Designing a nanobody against bacterial acylphosphatase

The target is bacterial acylphosphatase: MVMALRTVYLLVTGKVQGVFFRQSTRRTAQALGLCGYVRNLASGQVEALVQGESSAVQVLITYCSTGPERARVDRLDQEELSSENLHQFLTLMGVDSIGEGFSLLPDR

The starting nanobody, numbered sequentially along its chain, is: QVQLQESGGGLVQPGGSLRLSCAASGSISGILQMGWYRQAPGKQREQVATILLKFLTDYADSVKGRFTISRDNAKNTVYLQMNSLKPEDTAVYYCNAIYPKGRGNSSDSWGQGTQVTVSS

Predicted complex (target, then binder):
């Protein structure tokens, strides 16, 4: 039996950099067994790519809508990614691959 | 293959505005990014603006604050609103779409171009 993976791109807008957002997102994702990455963008936003079991992905999405105590999330944009689109999307974002863990990537 | 058709170019005075449109047709379900590039005579083609997914925009520094890219997914059309036009914006403007092509490669489709001329 093969469990279907869910892959979602998240873009978080608000007071979200310099408030432990990336680190708390990674910690939460690791606890949920999710793969992917999180990083700061030059725009001041935080982005994440999240892959895993659908209910676990949803828990992380809900977390990112609020973030850690010092954050203020004004907007959460999300987009589902098909397996067909994932590799090209990562290439366009300058990411070689996602492994089995959840990574903090250098700022983009 | 994805086919692209540009429209909206023309002659405009400095400070004026134009809106470019690019309609996509064909095998459009896999398009990840659409964008606008431009090429002036004797120069290399340069990126003007791109939109990845529905909301990840990127602009050349020379057009930030003056140009806006938007995408209407229901019509499979991307737009470039060009305000405060300057003579240095004179170029042929090309629409581009990037979509996946198996084994991690991408394929590009390009329109035929539309001329924008900014002249006093």

All structures and outcomes here are computed rather than measured, so read every effect on binding as a prediction.

1. What happens when the binder takes Leu32Met in CDR1, Leu52Gly in CDR2 and Pro100Arg in CDR3? The variant scores far below the starting design, which remains the baseline. Originally, both leucines rest against target Phe89 and Leu92, and the proline meets target Asn85. The variant cannot be placed reliably, so its contacts are unknown. Glycine may remove useful hydrophobic bulk, but any of the changes could be responsible.

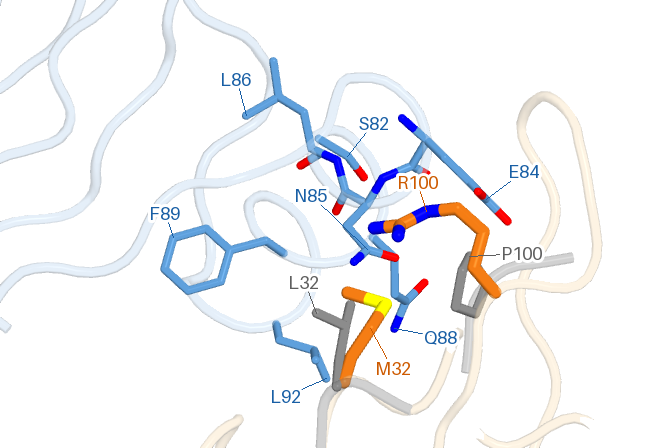
Leu32Met and Pro100Arg are laid onto the earlier design's pose near target Asn85, Gln88, Phe89 and Leu92, with old side chains gray, new ones orange and target residues blue. Dashes in these pictures mark polar contacts in a single prediction; some don't hold up in repeat predictions, and the text doesn't count them.

2. How does the binder fare with Leu53Thr in CDR2, plus Gly104Glu and Ser106Arg in CDR3? It underperforms badly in silico. The baseline's Leu53 lies against target Tyr9, Glu79 and Phe89, linking the strands to a helix, while its Ser106 touches target Gln88. No dependable pose emerges for the variant. Polar threonine may suit the aromatic rings poorly, although the new charges could also matter.

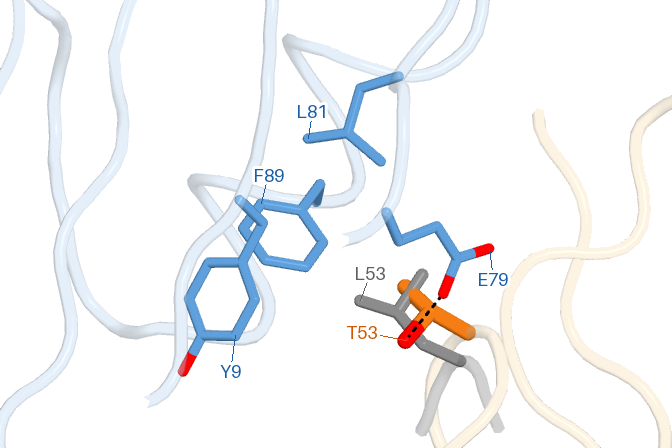
Leu53Thr is shown with target Tyr9, Glu79, Leu81 and Phe89.

3. What comes of combining Gln33Leu in CDR1 with Leu52Tyr and Leu53Ile? The combination is predicted to weaken binding greatly. Binder Gln33 only grazes target Leu92 in the baseline, whereas both leucines contact target Phe89. A bulky tyrosine beside a differently branched side chain might disturb that fit, but the modelled complex is too uncertain to tell.

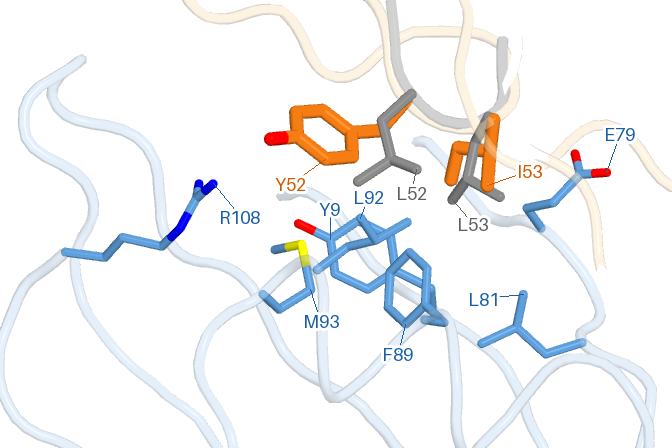
Leu53Ile and Leu52Tyr appear beside target Tyr9, Phe89, Leu92 and Met93.

4. Where do Leu52Ile, Phe55Ile and Ser106Leu leave the design? It scores far above the start and becomes the baseline. Binder residue 52 trades target Phe89 for Met93 while keeping Leu92. Residue 55, also in CDR2, keeps target Tyr9 and Asp77 but exchanges Leu11 and Glu79 for Gln78. Where serine met only target Gln88, binder Leu106 also reaches Thr91 and Leu92. This added nonpolar coverage of the helix plausibly helps, even as binder Leu32 loses most of its contacts, though no change is tested alone.

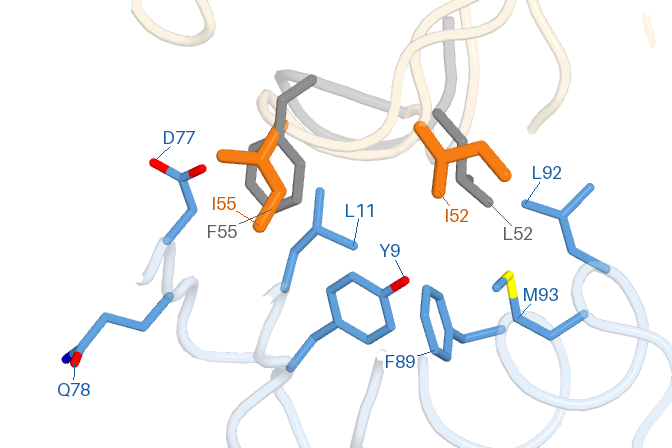
Phe55Ile and Leu52Ile are drawn with target Tyr9, Asp77, Gln78, Leu92 and Met93.

5. What do Leu56Gln in CDR2, Gly104His and Leu106Phe do to this baseline? The modelled interface deteriorates sharply. Beforehand, binder Leu56 covers target Tyr9 and Leu11, Gly104 skims the target helix, and Leu106 sits against it. Afterwards there is no trustworthy pose. Lost hydrophobic contact at 56 and crowding at 106 are both possible causes.

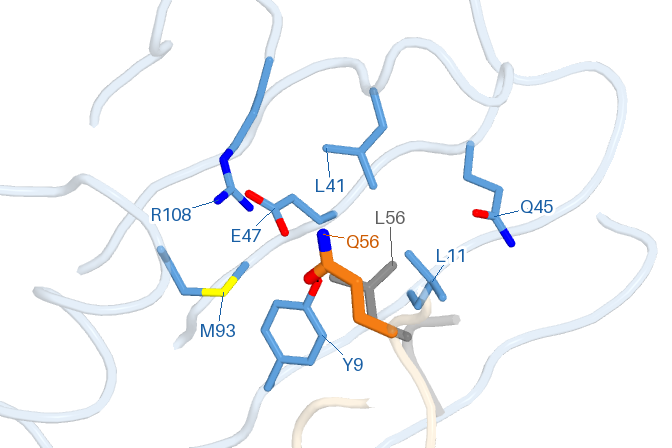
Leu56Gln is shown among target Tyr9, Leu11, Leu41 and Glu47.

6. How do Lys54Arg and Leu56Ile in CDR2 combine with Gly102Ser in CDR3? Together they score far below the baseline. Binder Arg54 makes a salt bridge to target Glu79 but loses the backbone hydrogen bond that lysine had there. Binder Ile56 keeps target Tyr9 and swaps Leu11 for Met93, while residue 102 loses its faint touch on target Gln88. These exchanges do not clearly explain so large a drop, but they show that a new salt bridge guarantees nothing.

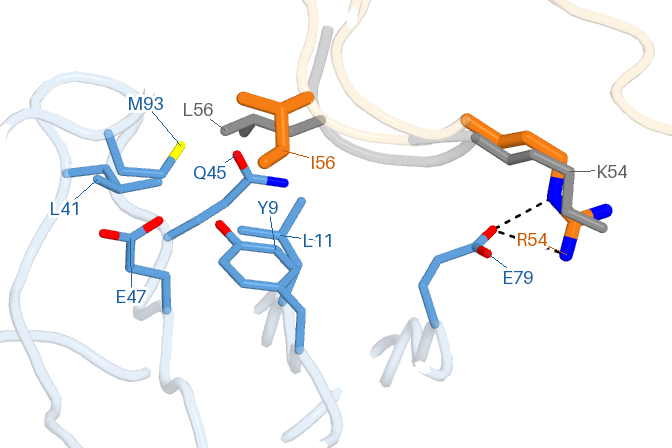
Leu56Ile and Lys54Arg appear with target Tyr9, Leu11, Glu79 and Met93.

7. What is the effect of Leu56Arg, Gly104Arg and Asn105Thr? They are predicted to strengthen binding, and all are carried forward. Binder Arg56 leaves target Leu11, keeps Tyr9, reaches Leu41 and forms a salt bridge with Glu47, despite the like charge of target Arg39 nearby. In CDR3, Arg104 leans on target His87 and makes a backbone hydrogen bond to Thr91, while residue 105 still only brushes target Gln88. Binder Lys54 also gains a salt bridge to target Glu79, and binder Arg103 a backbone hydrogen bond to target Gln88. Long side chains with charged tips seem to suit this mixed surface.

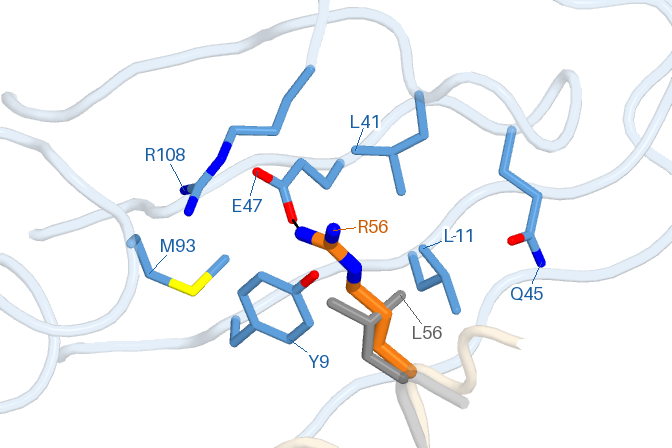
Leu56Arg is drawn beside target Tyr9, Leu11, Leu41 and Glu47.

8. What follows from Leu32Val, Leu53Glu and, in CDR3, Ile98Phe? The variant underperforms by a wide margin in silico. In the baseline, binder Leu32 touches target Gln88 and binder Ile98 touches target Leu92, but the variant has no reliable placement to compare. Glutamate at 53 would put a negative charge beside target Glu79 and the rings of Tyr9 and Phe89, a plausible liability.

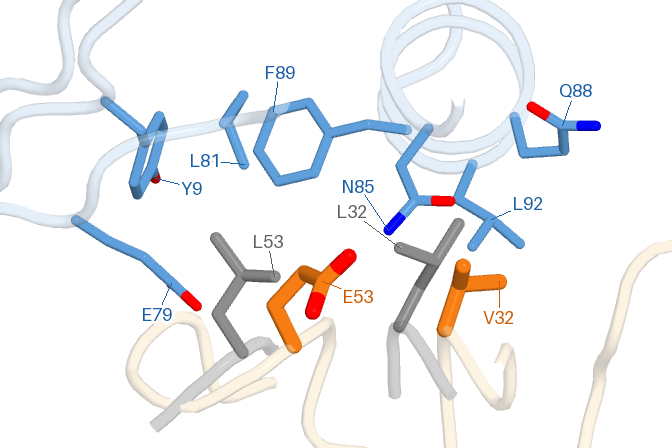
Leu53Glu and Leu32Val are shown with target Tyr9, Glu79, Gln88 and Phe89.

9. How does the pair Leu53Val and Arg104Asn compare? It scores below the baseline. The shorter valine retains target Glu79 and Phe89 but loses Tyr9. Asparagine only skims target His87 and Thr91, giving up arginine's packing and backbone hydrogen bond. Binder Lys54 also loses its backbone bond to target Glu79, so the cost may be spread over both loops.

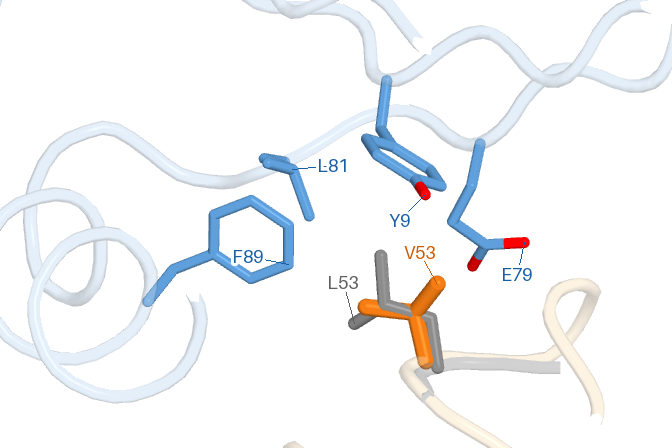
Leu53Val appears near target Tyr9, Glu79 and Phe89.

10. What about Leu53Ala together with Lys54Arg? The variant scores about level, and the baseline stays. Alanine loses target Glu79 yet still touches Tyr9 and Phe89, suggesting that meeting both rings need not take a large side chain. Binder Arg54 retains the salt bridge to target Glu79 without the backbone hydrogen bond. Its tolerance here hints that the other changes drove the drop in variant 6, although that baseline was different.

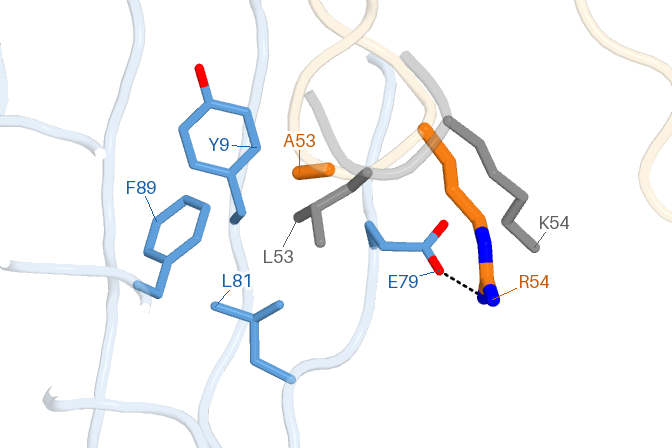
Leu53Ala and Lys54Arg are drawn with target Tyr9, Glu79 and Phe89.

11. How does the binder respond to Lys54Gly, Arg56Lys and Gly102Thr? Predicted binding is essentially unchanged, so the baseline is kept. Glycine gives up all steady contact with target Glu79. Binder Lys56 lacks the salt bridge to target Glu47 but keeps Tyr9 and Leu41 and adds Met93. Binder residue 102 preserves its backbone bond to target Gln88. Neither salt bridge appears indispensable, though new packing, including binder Leu32 on target Phe89, may compensate.

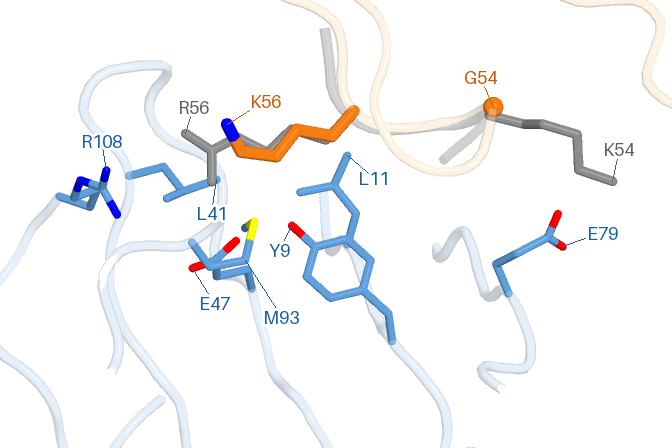
Arg56Lys and Lys54Gly are shown beside target Tyr9, Leu41, Glu47, Glu79 and Met93.

12. What happens with the isomer swaps Leu32Ile and Leu53Ile? The modelled interface deteriorates greatly. Both positions keep their partners, with Ile32 adding target Leu92 and Ile53 adding target Leu81. Elsewhere, the binder loses Lys54's salt bridge and Arg104's backbone bond to target Thr91. The contacts alone explain this poorly, and branching next to the backbone may strain the loops.

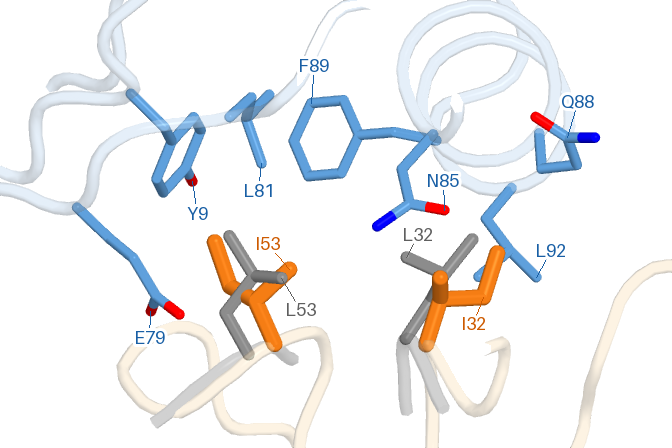
Leu53Ile and Leu32Ile appear with target Tyr9, Leu81, Gln88, Phe89 and Leu92.

13. Where does a variant with Ile55Val, Pro100Tyr and Arg104Ser land? It scores far below the baseline. Valine exchanges target Gln78 for Glu79, tyrosine meets target Gln88 just as proline does, and serine loses the hold on target His87 and Thr91. Backbone hydrogen bonds from binder Lys54 and Gly102 also disappear. As in variant 9, shortening residue 104 accompanies a loss, without being isolated as its cause.

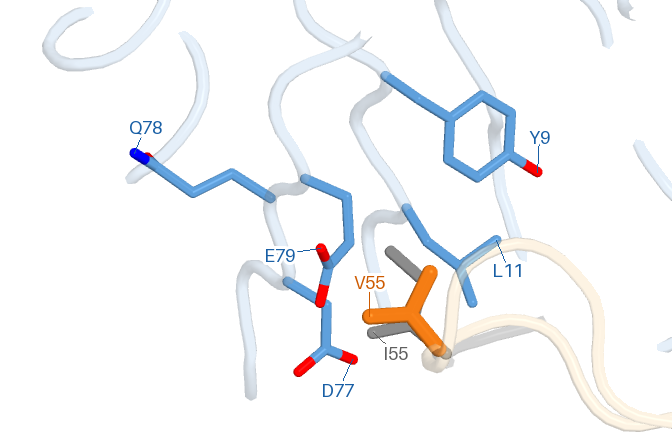
Ile55Val is drawn near target Tyr9, Asp77, Gln78 and Glu79.

14. What do Leu53Tyr and Arg56Thr bring? They are predicted to weaken binding substantially. Tyrosine gains target Leu81 but loses Tyr9. Threonine hydrogen-bonds to target Tyr9 and touches Leu11, yet no longer reaches Leu41 or Glu47. Binder Lys54 also loses its packing and backbone bond with target Glu79, suggesting that CDR2 sits less well on the strands.

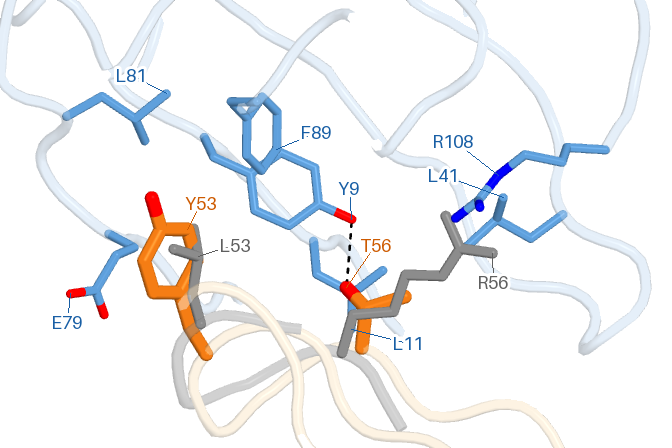
Arg56Thr and Leu53Tyr are shown with target Tyr9, Leu11, Leu41, Leu81 and Phe89.

15. How do Arg56Lys and Leu106Ile perform? They roughly match the baseline in silico and are not adopted. Lysine again covers target Tyr9, Leu41 and Met93 without the Glu47 salt bridge. Isoleucine preserves leucine's contacts with target Gln88, Thr91 and Leu92. Both positions seem to accept a close chemical relative that covers much the same surface.

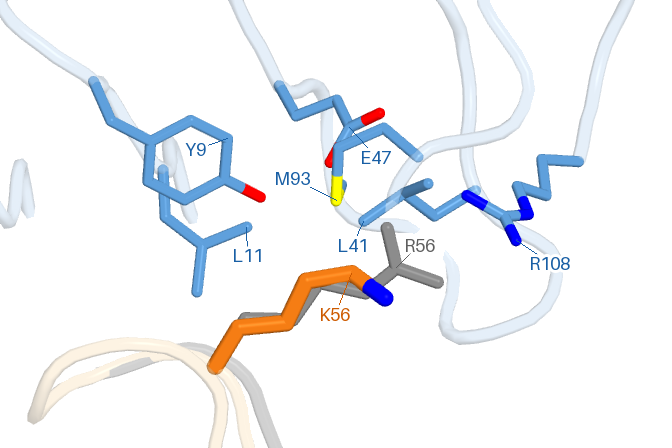
Arg56Lys appears among target Tyr9, Leu41, Glu47 and Met93.

16. What results from Ile55Pro with Leu106Phe? The pair underperforms severely in silico. The baseline's Ile55 lies on the target strands and its Leu106 on the helix, but the variant finds no convincing pose. Proline may distort the CDR2 backbone. Phenylalanine at 106 also features in variant 5, making its bulk suspect, though it is never tested alone.

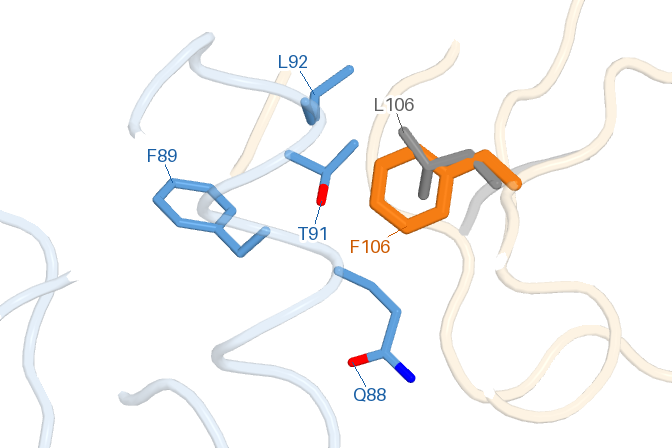
Leu106Phe is laid onto the earlier design's pose beside target Gln88, Phe89, Thr91 and Leu92.

17. How do the CDR3 changes Ile98Met and Pro100Ala turn out? The modelled interface improves, and this variant becomes the baseline. Methionine keeps the contact with target Leu92, while alanine retains target Gln88 and adds Asn85. Binder Leu32 regains target Phe89, although the backbone bonds to target Glu79 and Thr91 are lost. Removing proline's ring and isoleucine's branch may let the loop settle against the helix.

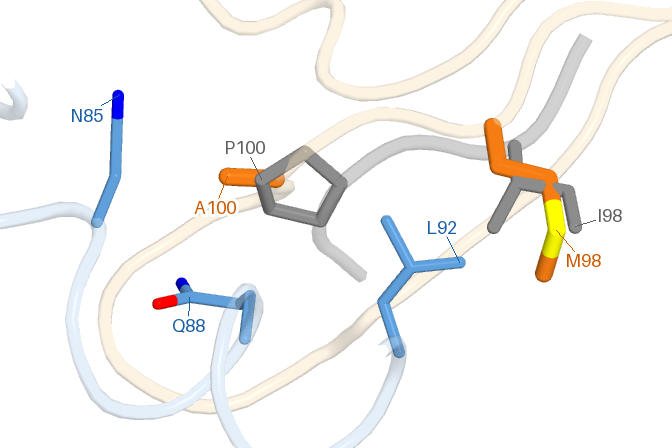
Pro100Ala and Ile98Met are drawn with target Asn85, Gln88 and Leu92.

18. What is the outcome of Arg56Asn, Ala100Asn and Leu106Glu? The variant scores far below the baseline. Binder Asn56 hydrogen-bonds to target Tyr9 and Glu47 but loses Leu41 and the salt bridge. Binder Asn100 loses target Asn85, and binder Glu106 keeps only target Thr91, dropping Gln88 and Leu92. The new hydrogen bonds apparently fail to make up for the lost packing.

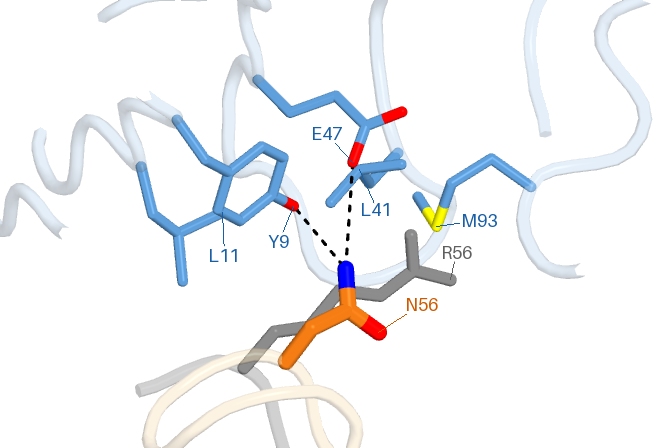
Arg56Asn is shown near target Tyr9, Leu41 and Glu47.

The best design overall is variant 17, which scores far above the start and has a confidently predicted interface. It carries Leu52Ile, Phe55Ile, Leu56Arg, Ile98Met, Pro100Ala, Gly104Arg, Asn105Thr and Ser106Leu.

Its sequence is: QVQLQESGGGLVQPGGSLRLSCAASGSISGILQMGWYRQAPGKQREQVATIILKIRTDYADSVKGRFTISRDNAKNTVYLQMNSLKPEDTAVYYCNAMYAKGRRTLSDSWGQGTQVTVSS

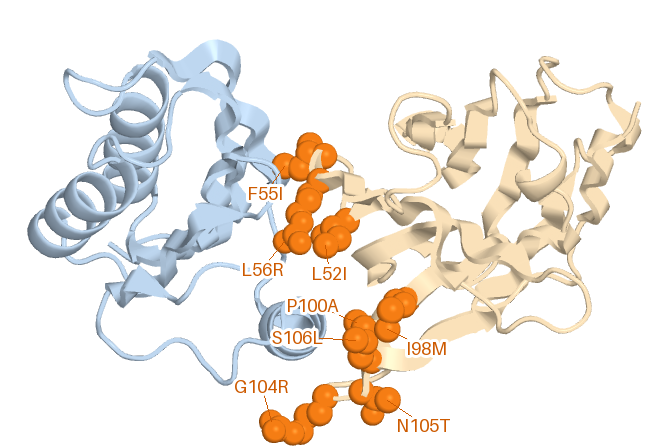
The whole final complex shows the target in pale blue and the binder in pale orange, with side chains that differ from the start as orange spheres.

The predictions favor a binder that covers both the target's strands around Tyr9 and its helical surface from Asn85 to Met93. In CDR2, that means isoleucine at 52 against target Phe89 and Met93, and isoleucine at 55 against target Tyr9, Asp77 and Gln78. Position 53 suits leucine, with alanine apparently tolerated, touching both target Tyr9 and Phe89. Position 56 suits a long, positive arginine or lysine that spans target Tyr9 and Leu41. The salt bridges to target Glu47 and Glu79 appear replaceable.

In CDR3, the predictions favor leucine or isoleucine at 106 against target Gln88, Thr91 and Leu92, methionine at 98 paired with alanine at 100, and arginine at 104 beside target His87. Binder residues 102 and 103 add backbone hydrogen bonds to target Gln88.

Because the changes come in groups, the warnings are inferences. The predictions disfavor variants with beta-branched, acidic or aromatic residues at binder position 53, neutral polar residues or isoleucine at 56, and phenylalanine or glutamate at 106. Every variant that replaces binder Leu32 also scores far below its baseline, so they favor keeping that leucine.